Designing a minibinder against a Bacillota N-acetyltransferase

A proline stands out at this site on a Bacillota N-acetyltransferase, its nonpolar ring set in a helical stretch between a histidine and a glutamate. The starting binder is a 71-residue miniprotein. Every structure and outcome here comes from computational prediction, and no binding was measured.

Target sequence: MIRKFEACDIEQVMRIWVKGNIEAHDFIPREYWEAHIPVVREQLLQAEAYVYETDGEIQGFIGMQGDYLAGIFVEKQSRSRGIGKQLLHYVKNIHSVLSLNVYQKNRRAVKFYQQEGFSVVSEDMDEATGQMDYTMSWNSRNCTMI

Starting binder: VRARRYVRGFFGGLFYDIPADLYDLIIQYGAAIMRGASRRRIRRLKREIMRLAREYDLDEEALERFLERLQ

Modelled complex:
């Protein structure tokens, strides 16, 4: 079941955020993600976010800033159940345009977003990590009918 | 160096498209507090953050409140 994020979820969500980023980004030192914990925690408490919950257990979440998709995070043991797609579908019903950044070496995430109708619109280097990223976008009216 | 001098905050709560050098200092400030760094180091980081915020003409009161919540 998908519901709005609440402040009481913060500890479960931060665990998912930390573990998810470390696992997805073996090309970036884990210390990078750990250093971000305090700032991300405060940003998340003020953000538009939604959680996927089953029996009181949060299995994933999605965070937004306006039309910017800050990330989708799913517990490793809960993957392959379509939770990421369900979270993304939830925000697609709220937003008509979405944009995001994703590291190019995070190939699973790039593939997921492409399969979900996102297109690469630019690429640049993230100077903090020295890693190339993509900017990707999605639009609810991006259905080609000629 | 990237053509754009801004980095989106991870969830963007305080400032959209925060300049990269300011964002890095804010991350260092939060990490220093988390590690229990000296009060002198934390105060120096805060001063530098607020100096850059003024230089970039950002909302200093909003930023200072955000930094206080990190403590």
């Amino acid at each position: 079941m998908i519901r709005k994020f609440e402040a009481c979820d913060i500890e479960q969500v931060m665990r998912i955020w930390v573990k998810g980023n470390i696992e997805a980004h073996d090309f970036i030192p884990r210390e990078y993600w750990e250093a971000h914990i305090p700032v991300v925690r405060e940003q998340l408490l003020q953000a538009e976010a939604y959680v996927y919950e089953t029996d009181g257990e949060i299995q994933g979440f999605i965070g937004m800033q306006g039309d910017y998709l800050a990330g989708i995070f799913v517990e490793k043991q809960s993957r392959s159940r379509g939770i990421g797609k369900q979270l993304l579908h939830y925000v697609k019903n709220i937003h008509s345009v979405l944009s995001l950044n994703v590291y190019q070496k995070n190939r699973r995430a790039v593939k997921f977003y492409q399969q979900e109708g996102f297109s690469v619109v630019s690429e640049d280097m993230d100077e903090a990590t020295g890693q190339m990223d993509y900017t990707m976008s999605w639009n609810s009216r991006n259905c080609t009918m000629i | 160096v990237r053509a754009r001098r801004y980095v989106r905050g991870f969830f963007g709560g305080l400032f959209y498209d925060i300049p990269a050098d300011l964002y890095d200092l804010i991350i260092q400030y939060g990490a220093a507090i988390m590690r229990g760094a000296s009060r002198r180091r934390i105060r120096r980081l805060k001063r530098e953050i607020m100096r850059l915020a003024r230089e970039y003409d950002l909302d200093e009161e909003a930023l200072e409140r955000f930094l206080e919540r990190l403590q």

Each trial alters the running best, initially the starting binder. All changes are to binder residues.

Trial 1. The changes are p.Arg2Glu, p.Arg8Asp, p.Arg69Lys and p.Leu70Glu. Arg2 grazes target Asp124, and Arg8, on strand 1, meets target Tyr68. On helix 3, Arg69 forms a salt bridge with target Glu42, and Leu70 covers target Pro38, Val39 and Glu42. Computed binding goes down sharply, and the binder cannot be placed reliably. A carboxylate at position 70, beside nonpolar residues and another acid, is one plausible cause.

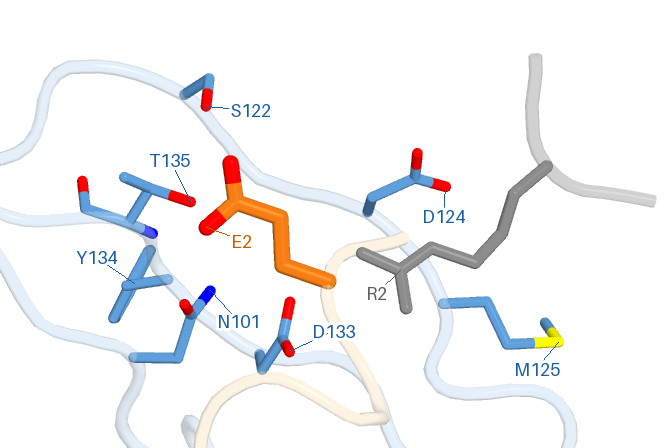
The p.Arg2Glu change on the earlier pose near target Asp124 and Asp133, with the old side chain gray, the new orange and target residues blue. Here and below, any dashes link polar atoms that lie close in one sampled model; the text follows the consensus of the predictions, so the two can differ.

Trial 2. This trial combines p.Arg8Tyr, p.Phe11Val, p.Phe66His and p.Arg69Leu. The arginines meet target Tyr68 and Glu42, respectively. Phe11, on strand 1, nestles among target Val40, Gln43, Leu44, Gly63 and Ala70, while Phe66, on helix 3, rests against target Val39, Glu42 and Gln43. Predicted affinity is much lower, with no dependable pose. Losing both phenyl rings and a salt bridge probably removes too much support.

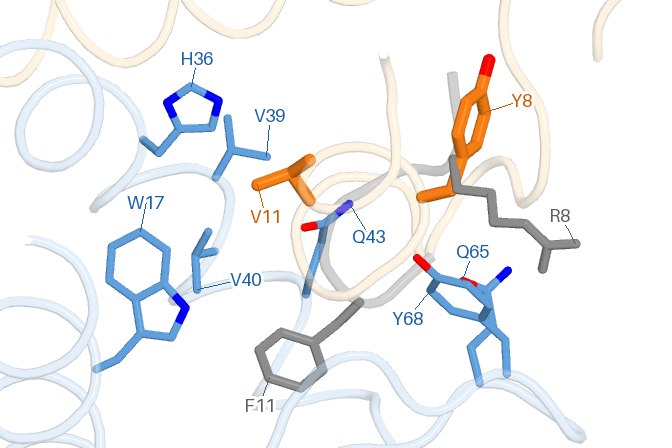
The p.Phe11Val and p.Arg8Tyr changes on the earlier pose, with target Val40, Gln43 and Tyr68.

Trial 3. Here p.Phe11Leu joins p.Tyr16Asn and p.Gly30Phe. Phe11 occupies the target pocket around Leu44, Tyr16 on strand 2 has no stable partner, and Gly30 on helix 1 skims target Pro38. Computed binding goes down steeply. In a shifted pose, Leu11 meets target Val39 and Gln43, and Phe30 meets target Pro38 and Val39. Other helix 1 contacts with target Ala35 and Pro38 disappear, suggesting that the new ring props the helix away.

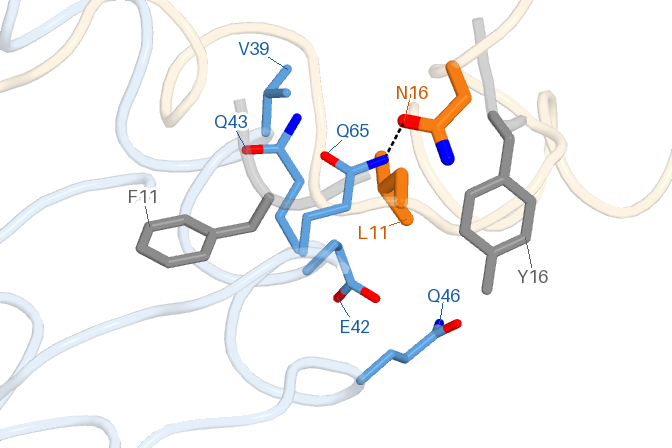
The p.Phe11Leu and p.Tyr16Asn changes in the new pose, with target Val39, Gln43 and Gln65.

Trial 4. The variant carries p.Arg2His, p.Ile26Trp, p.Ile27Phe and p.Leu70Ile. Arg2 and Ile26 brush target Asp124 and Val39, respectively. Ile27, on helix 1, fits against target Ala35, His36 and Val39, and Leu70 covers the target's Pro38 patch. Predicted affinity is far lower, and the binder's placement becomes uncertain. The three helix changes remain hydrophobic, so shape may be the problem.

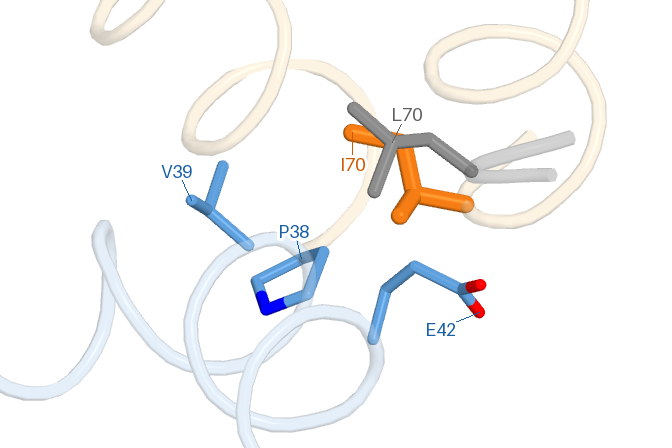
The p.Leu70Ile change beside target Pro38, Val39 and Glu42.

Trial 5. The changes are p.Gly9Met and p.Tyr23His. Gly9, on strand 1, grazes target Gln43 and Gln65, and Tyr23, on helix 1, leans on target His36. Computed binding goes up, and both changes enter the running best. The pose shifts: Met9 lies against target Gln43, Phe10 reaches target Gln46, and His23 only brushes target His36. Methionine may supply packing that glycine cannot, although the two changes are not tested separately.

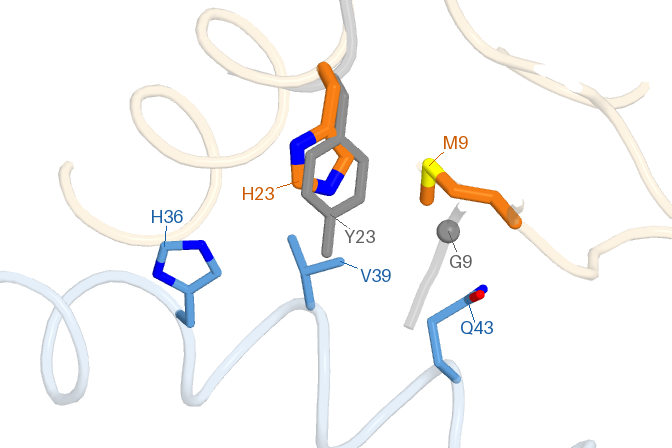
The p.Gly9Met and p.Tyr23His changes in the new pose, with target His36, Val39 and Gln43.

Trial 6. This trial combines p.Ala3Ser, p.Phe10His, p.Phe15Ser and p.Ile27Ser. Loop residue Ala3 has no regular partner. Phe10 touches target Gln46 and makes a backbone hydrogen bond to target Gln43. Phe15, on strand 2, covers target Gln65 and Gly66, and Ile27 sits against target Ala35, His36 and Val39. Predicted affinity is much lower, and no clear pose emerges. Replacing three hydrophobic contact residues with polar ones likely strips away packing.

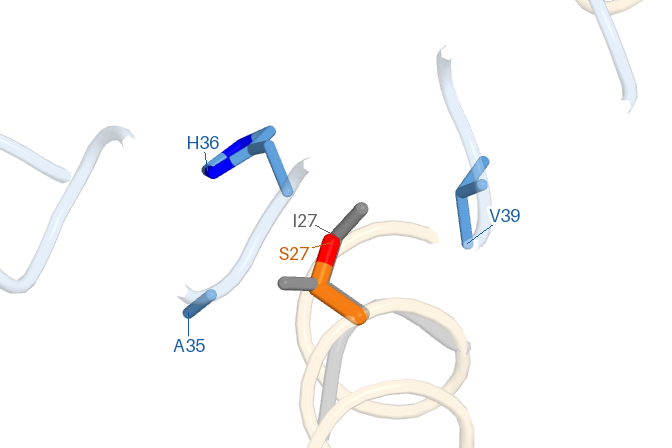
The p.Ile27Ser change on the earlier pose, with target Ala35, His36 and Val39.

Trial 7. Here p.Met34Lys accompanies p.Phe66Gln. Met34, on helix 1, rests on target Pro38, and Phe66 spans target Val39, Glu42 and Gln43. Computed binding goes down heavily, leaving the pose unresolved. The proline ring and valine probably suit nonpolar partners better than a charge or an amide.

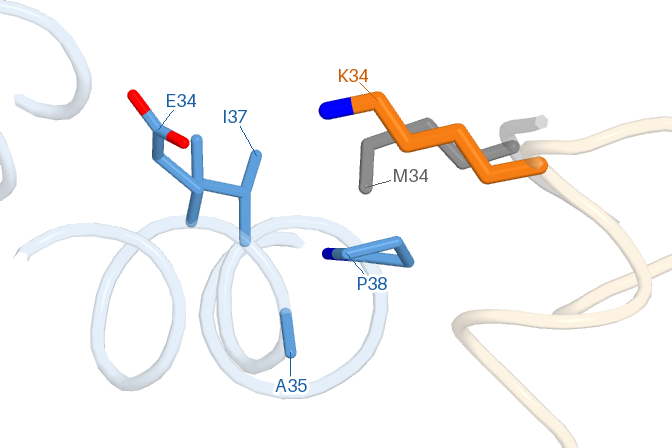
The p.Met34Lys change near target Glu34, Ala35, Ile37 and Pro38.

Trial 8. The variant carries p.Arg4Met and p.Leu70Arg. Loop residue Arg4 makes no lasting contact, while Leu70 covers target Pro38, Val39 and Glu42. Predicted affinity is far lower, with no trustworthy placement. Position 70 is the likelier cause: arginine could pair with the glutamate but poorly matches its nonpolar neighbors.

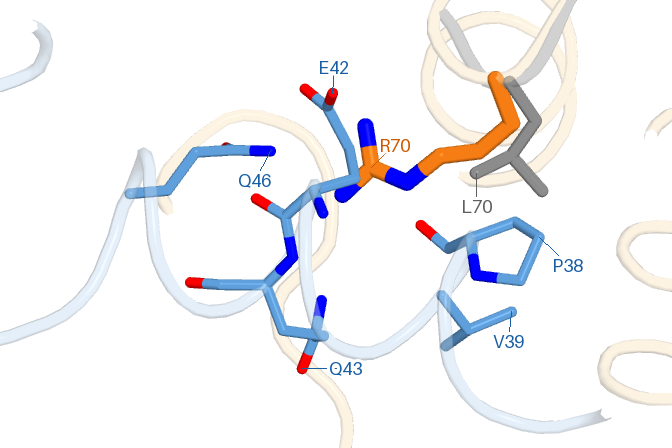
The p.Leu70Arg change on the earlier pose, with target Pro38, Val39 and Glu42.

Trial 9. The changes are p.Arg8Val, p.Phe11Arg, p.Phe15Tyr and p.Phe66Leu. Arg8 now has a backbone hydrogen bond with target Gln65, and Phe11 only skims target Gln46. Phe15 covers target Gln65 and Gly66, and Phe66 the target's Val39 patch. Computed binding goes down sharply. The binder shifts, with Val8 against target Gln43, Leu66 scarcely reaching target Glu42, and Arg11 and Tyr15 disengaged. Lost aromatic packing may contribute.

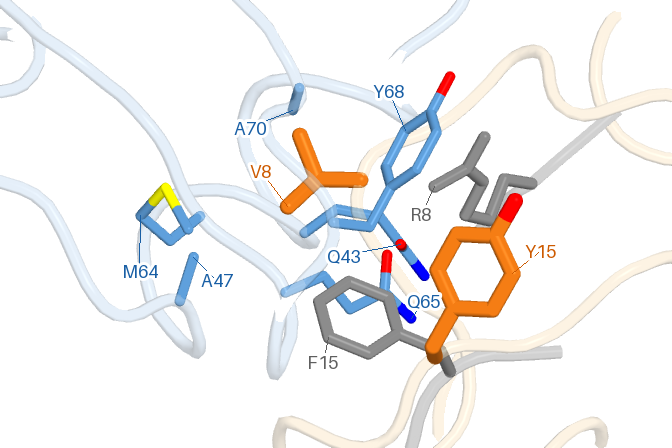
The p.Arg8Val and p.Phe15Tyr changes in the new pose, with target Gln43, Gln65 and Tyr68.

Trial 10. This trial combines p.Ala3Arg, p.Gly12Tyr, p.Phe66Asn and p.Leu70Val. In the loops, Ala3 lacks a stable contact and Gly12 grazes target Gln46. Phe66 and Leu70 share target Val39 and Glu42. Predicted affinity is much lower, and the pose is uncertain. Shrinking both helix 3 side chains plausibly leaves that patch poorly covered.

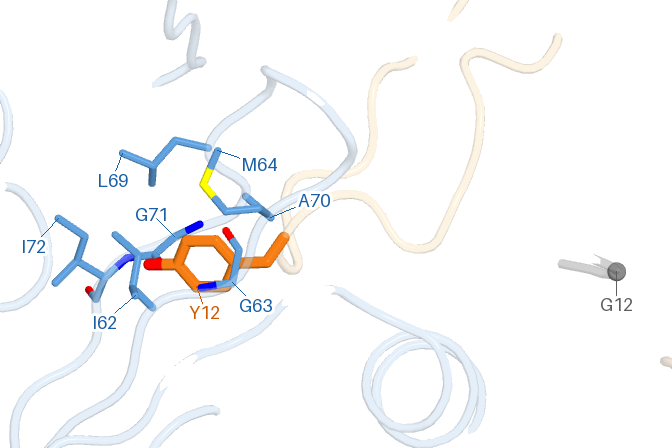
The p.Gly12Tyr change on the earlier pose, with target Gly63, Met64 and Ala70.

Trial 11. Here p.Val1Met and p.Arg2Gln join p.Arg8Tyr and p.Phe10Val. The first two positions have no persistent contacts, Arg8 hydrogen-bonds with target Gln65, and Phe10 engages target Gln43 and Gln46. Computed binding goes down a long way. Positions 1 and 2 stay free, Val10 keeps both partners, and Tyr8 lies against target Gln65 and Tyr68 without the hydrogen bond. That loss or valine's smaller surface may matter, but the contacts do not explain so large a drop.

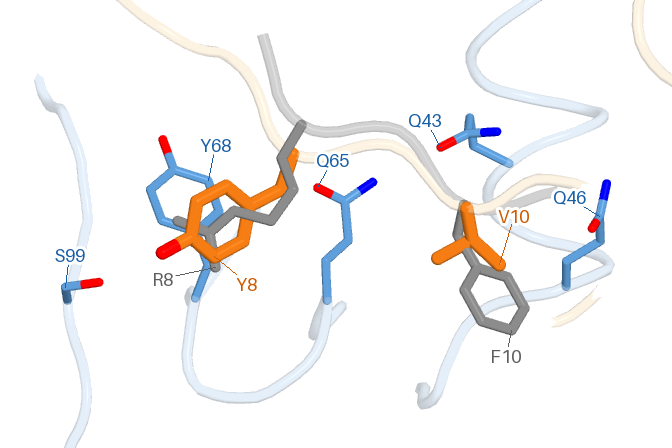
The p.Arg8Tyr and p.Phe10Val changes with target Gln43, Gln46, Gln65 and Tyr68.

Trial 12. The variant carries p.Arg8Glu, p.Phe15Leu, p.Phe66Met and p.Arg69Lys. Arg8 and Phe15 engage the target around Gln65, and Phe66 and Arg69 around Glu42. Predicted affinity is far lower. Glu8 keeps a backbone hydrogen bond and Lys69 the salt bridge, but Leu15 loses target Gly66 and Met66 loses target Val39 and Gln43. Flat rings seem to cover these surfaces better than aliphatic chains.

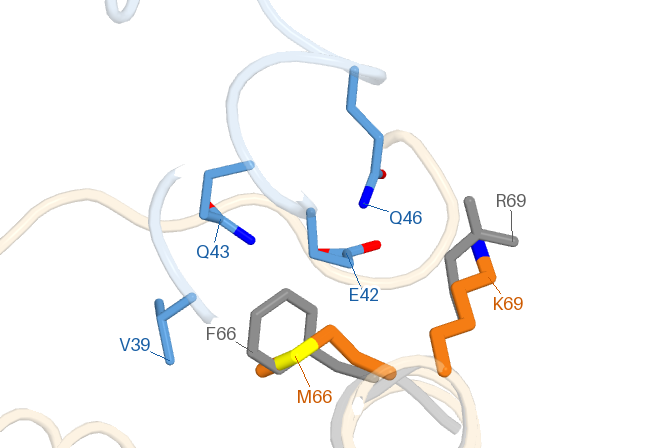
The p.Phe66Met and p.Arg69Lys changes beside target Val39, Glu42 and Gln43.

Trial 13. The changes are p.Gly12Ser and p.Phe66Asn. Gly12 brushes target Gln46, and Phe66 spans target Val39, Glu42 and Gln43. Computed binding goes down steeply, and no reliable arrangement emerges. The missing ring is again a suspect, though the loop may also need glycine's flexibility.

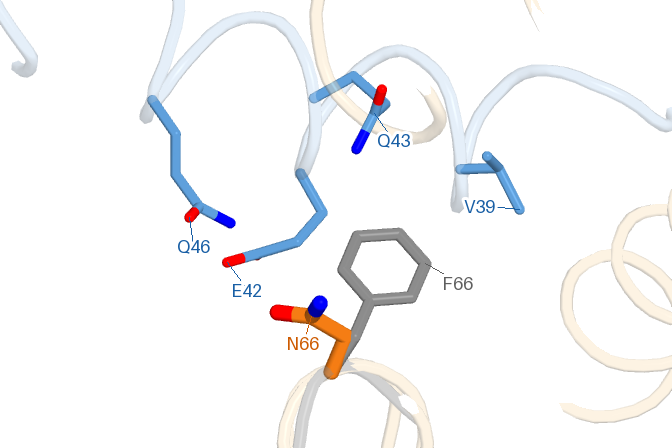
The p.Phe66Asn change on the earlier pose, with target Val39, Glu42 and Gln43.

Trial 14. This trial combines p.Val1Ile, p.Gly30Val, p.Met34Leu and p.Phe66Tyr. Val1 has no regular partner, Gly30 skims target Pro38, Met34 rests on that proline, and Phe66 covers the target's Val39 patch. Predicted affinity is much lower. Val30 meets target Ala35 and Pro38, but Leu34 slips off the proline, and binder Ala31 and Phe15 lose their packing. Tyr66 keeps target Glu42 and hydrogen-bonds to target Gln43, yet leaves the valine. As in trial 3, bulk at position 30 may displace its neighbors.

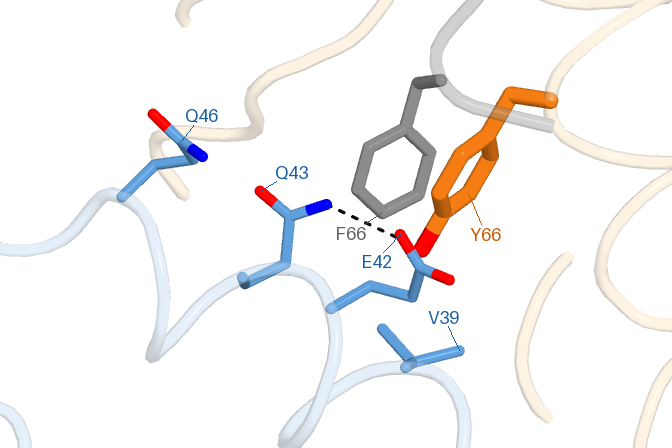
The p.Phe66Tyr change beside target Val39, Glu42 and Gln43.

Trial 15. Here p.Met9His accompanies p.Phe66Lys. Both old residues touch target Gln43, and Phe66 also covers target Val39 and Glu42. Computed binding goes down greatly. The binder moves, His9 grazes target Tyr68, Lys66 finds no lasting partner, and Phe10 loses its backbone hydrogen bond. A nearby glutamate is apparently not enough to hold lysine in the ring's place.

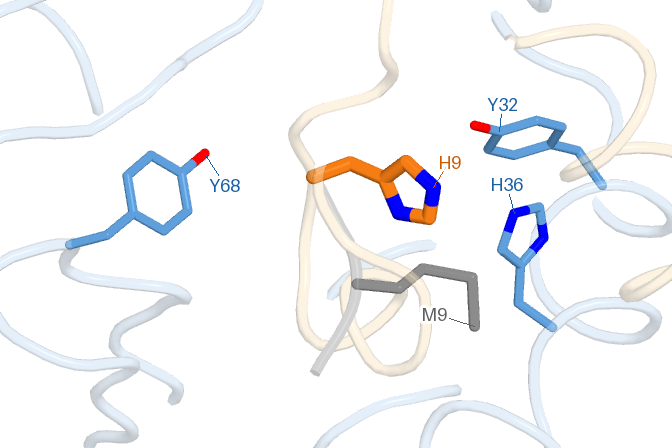
The p.Met9His change in the new pose, with target Tyr32, His36 and Tyr68.

Trial 16. The variant carries p.Phe15Trp, p.Ala20Gln, p.Asp24Ser and p.Gln71Arg. Phe15 covers target Gln65 and Gly66, whereas Ala20 and Asp24 on helix 1 and the terminal Gln71 lack stable contacts. Predicted affinity is higher, and all four changes join the running best. Trp15 lies against target Gln65, Gln20 hydrogen-bonds to target Asp126, and Ser24 and Arg71 remain free. The broader ring, the new bond or both may be responsible.

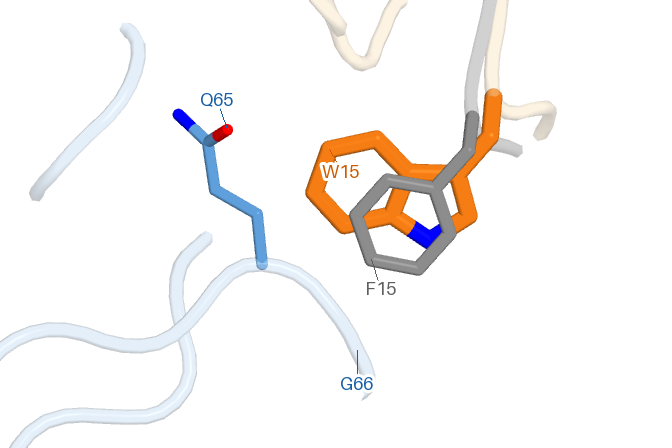
The p.Phe15Trp change beside target Gln65 and Gly66.

Trial 17. The changes are p.Arg2Lys in a loop, p.Leu14Arg on strand 2 and p.Arg39Glu on helix 2. None of the old residues touches the target consistently. Computed binding goes up, and all three changes are kept. The new residues make no lasting contacts either, so the interface does not explain the gain.

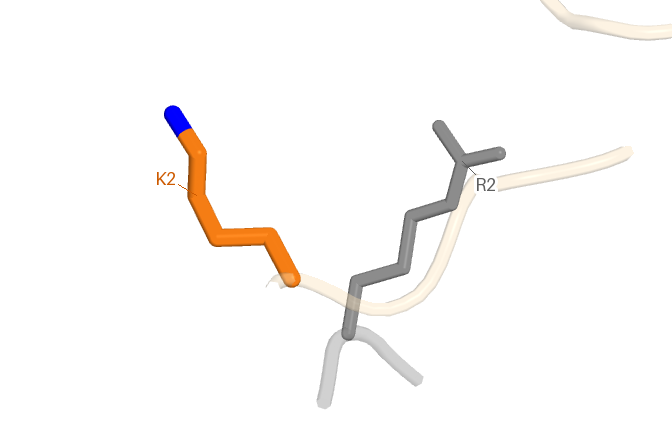
The p.Arg2Lys change, with no target residue near enough to draw.

The overall best design carries the changes from trials 5, 16 and 17, and its predicted affinity is far higher than the starting binder's.

Final binder: VKARRYVRMFFGGRWYDIPQDLHSLIIQYGAAIMRGASERRIRRLKREIMRLAREYDLDEEALERFLERLR

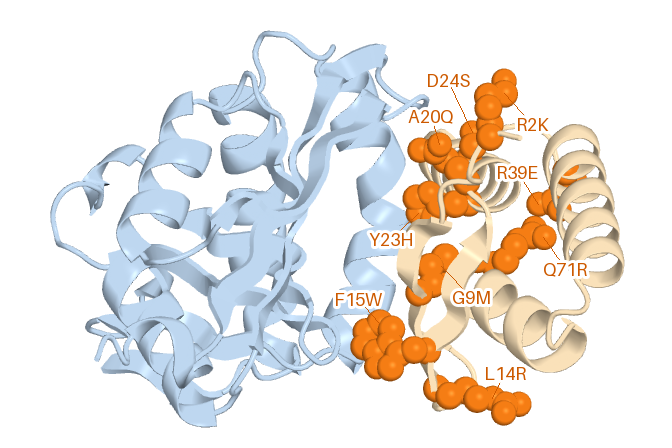
The final complex, with the target pale blue, the binder pale orange and side chains that differ from the start as orange spheres.

The predictions favor close-fitting hydrophobic cover for the target surface from Ala35 to Glu42, supplied by binder Ile27, Ala31, Met34, Phe66 and Leu70. Along the binder's strands, they favor methionine at 9 against target Gln43, aromatic rings at 10 and 15 against target Gln46 and Gln65, and backbone-mediated hydrogen bonds at 8 and 10. Polar partners complete the modelled interface: binder Arg69 with target Glu42, binder Gln20 with target Asp126, and binder Arg5 with target Asp126 and Asp133.

The predictions disfavor bulk at binder position 30, polar residues at 27 and 34, and every tested replacement of Arg8, Phe66 or Leu70, even conservative ones. Because each trial combines changes, these preferences are inferred from patterns, and none is isolated to a single residue.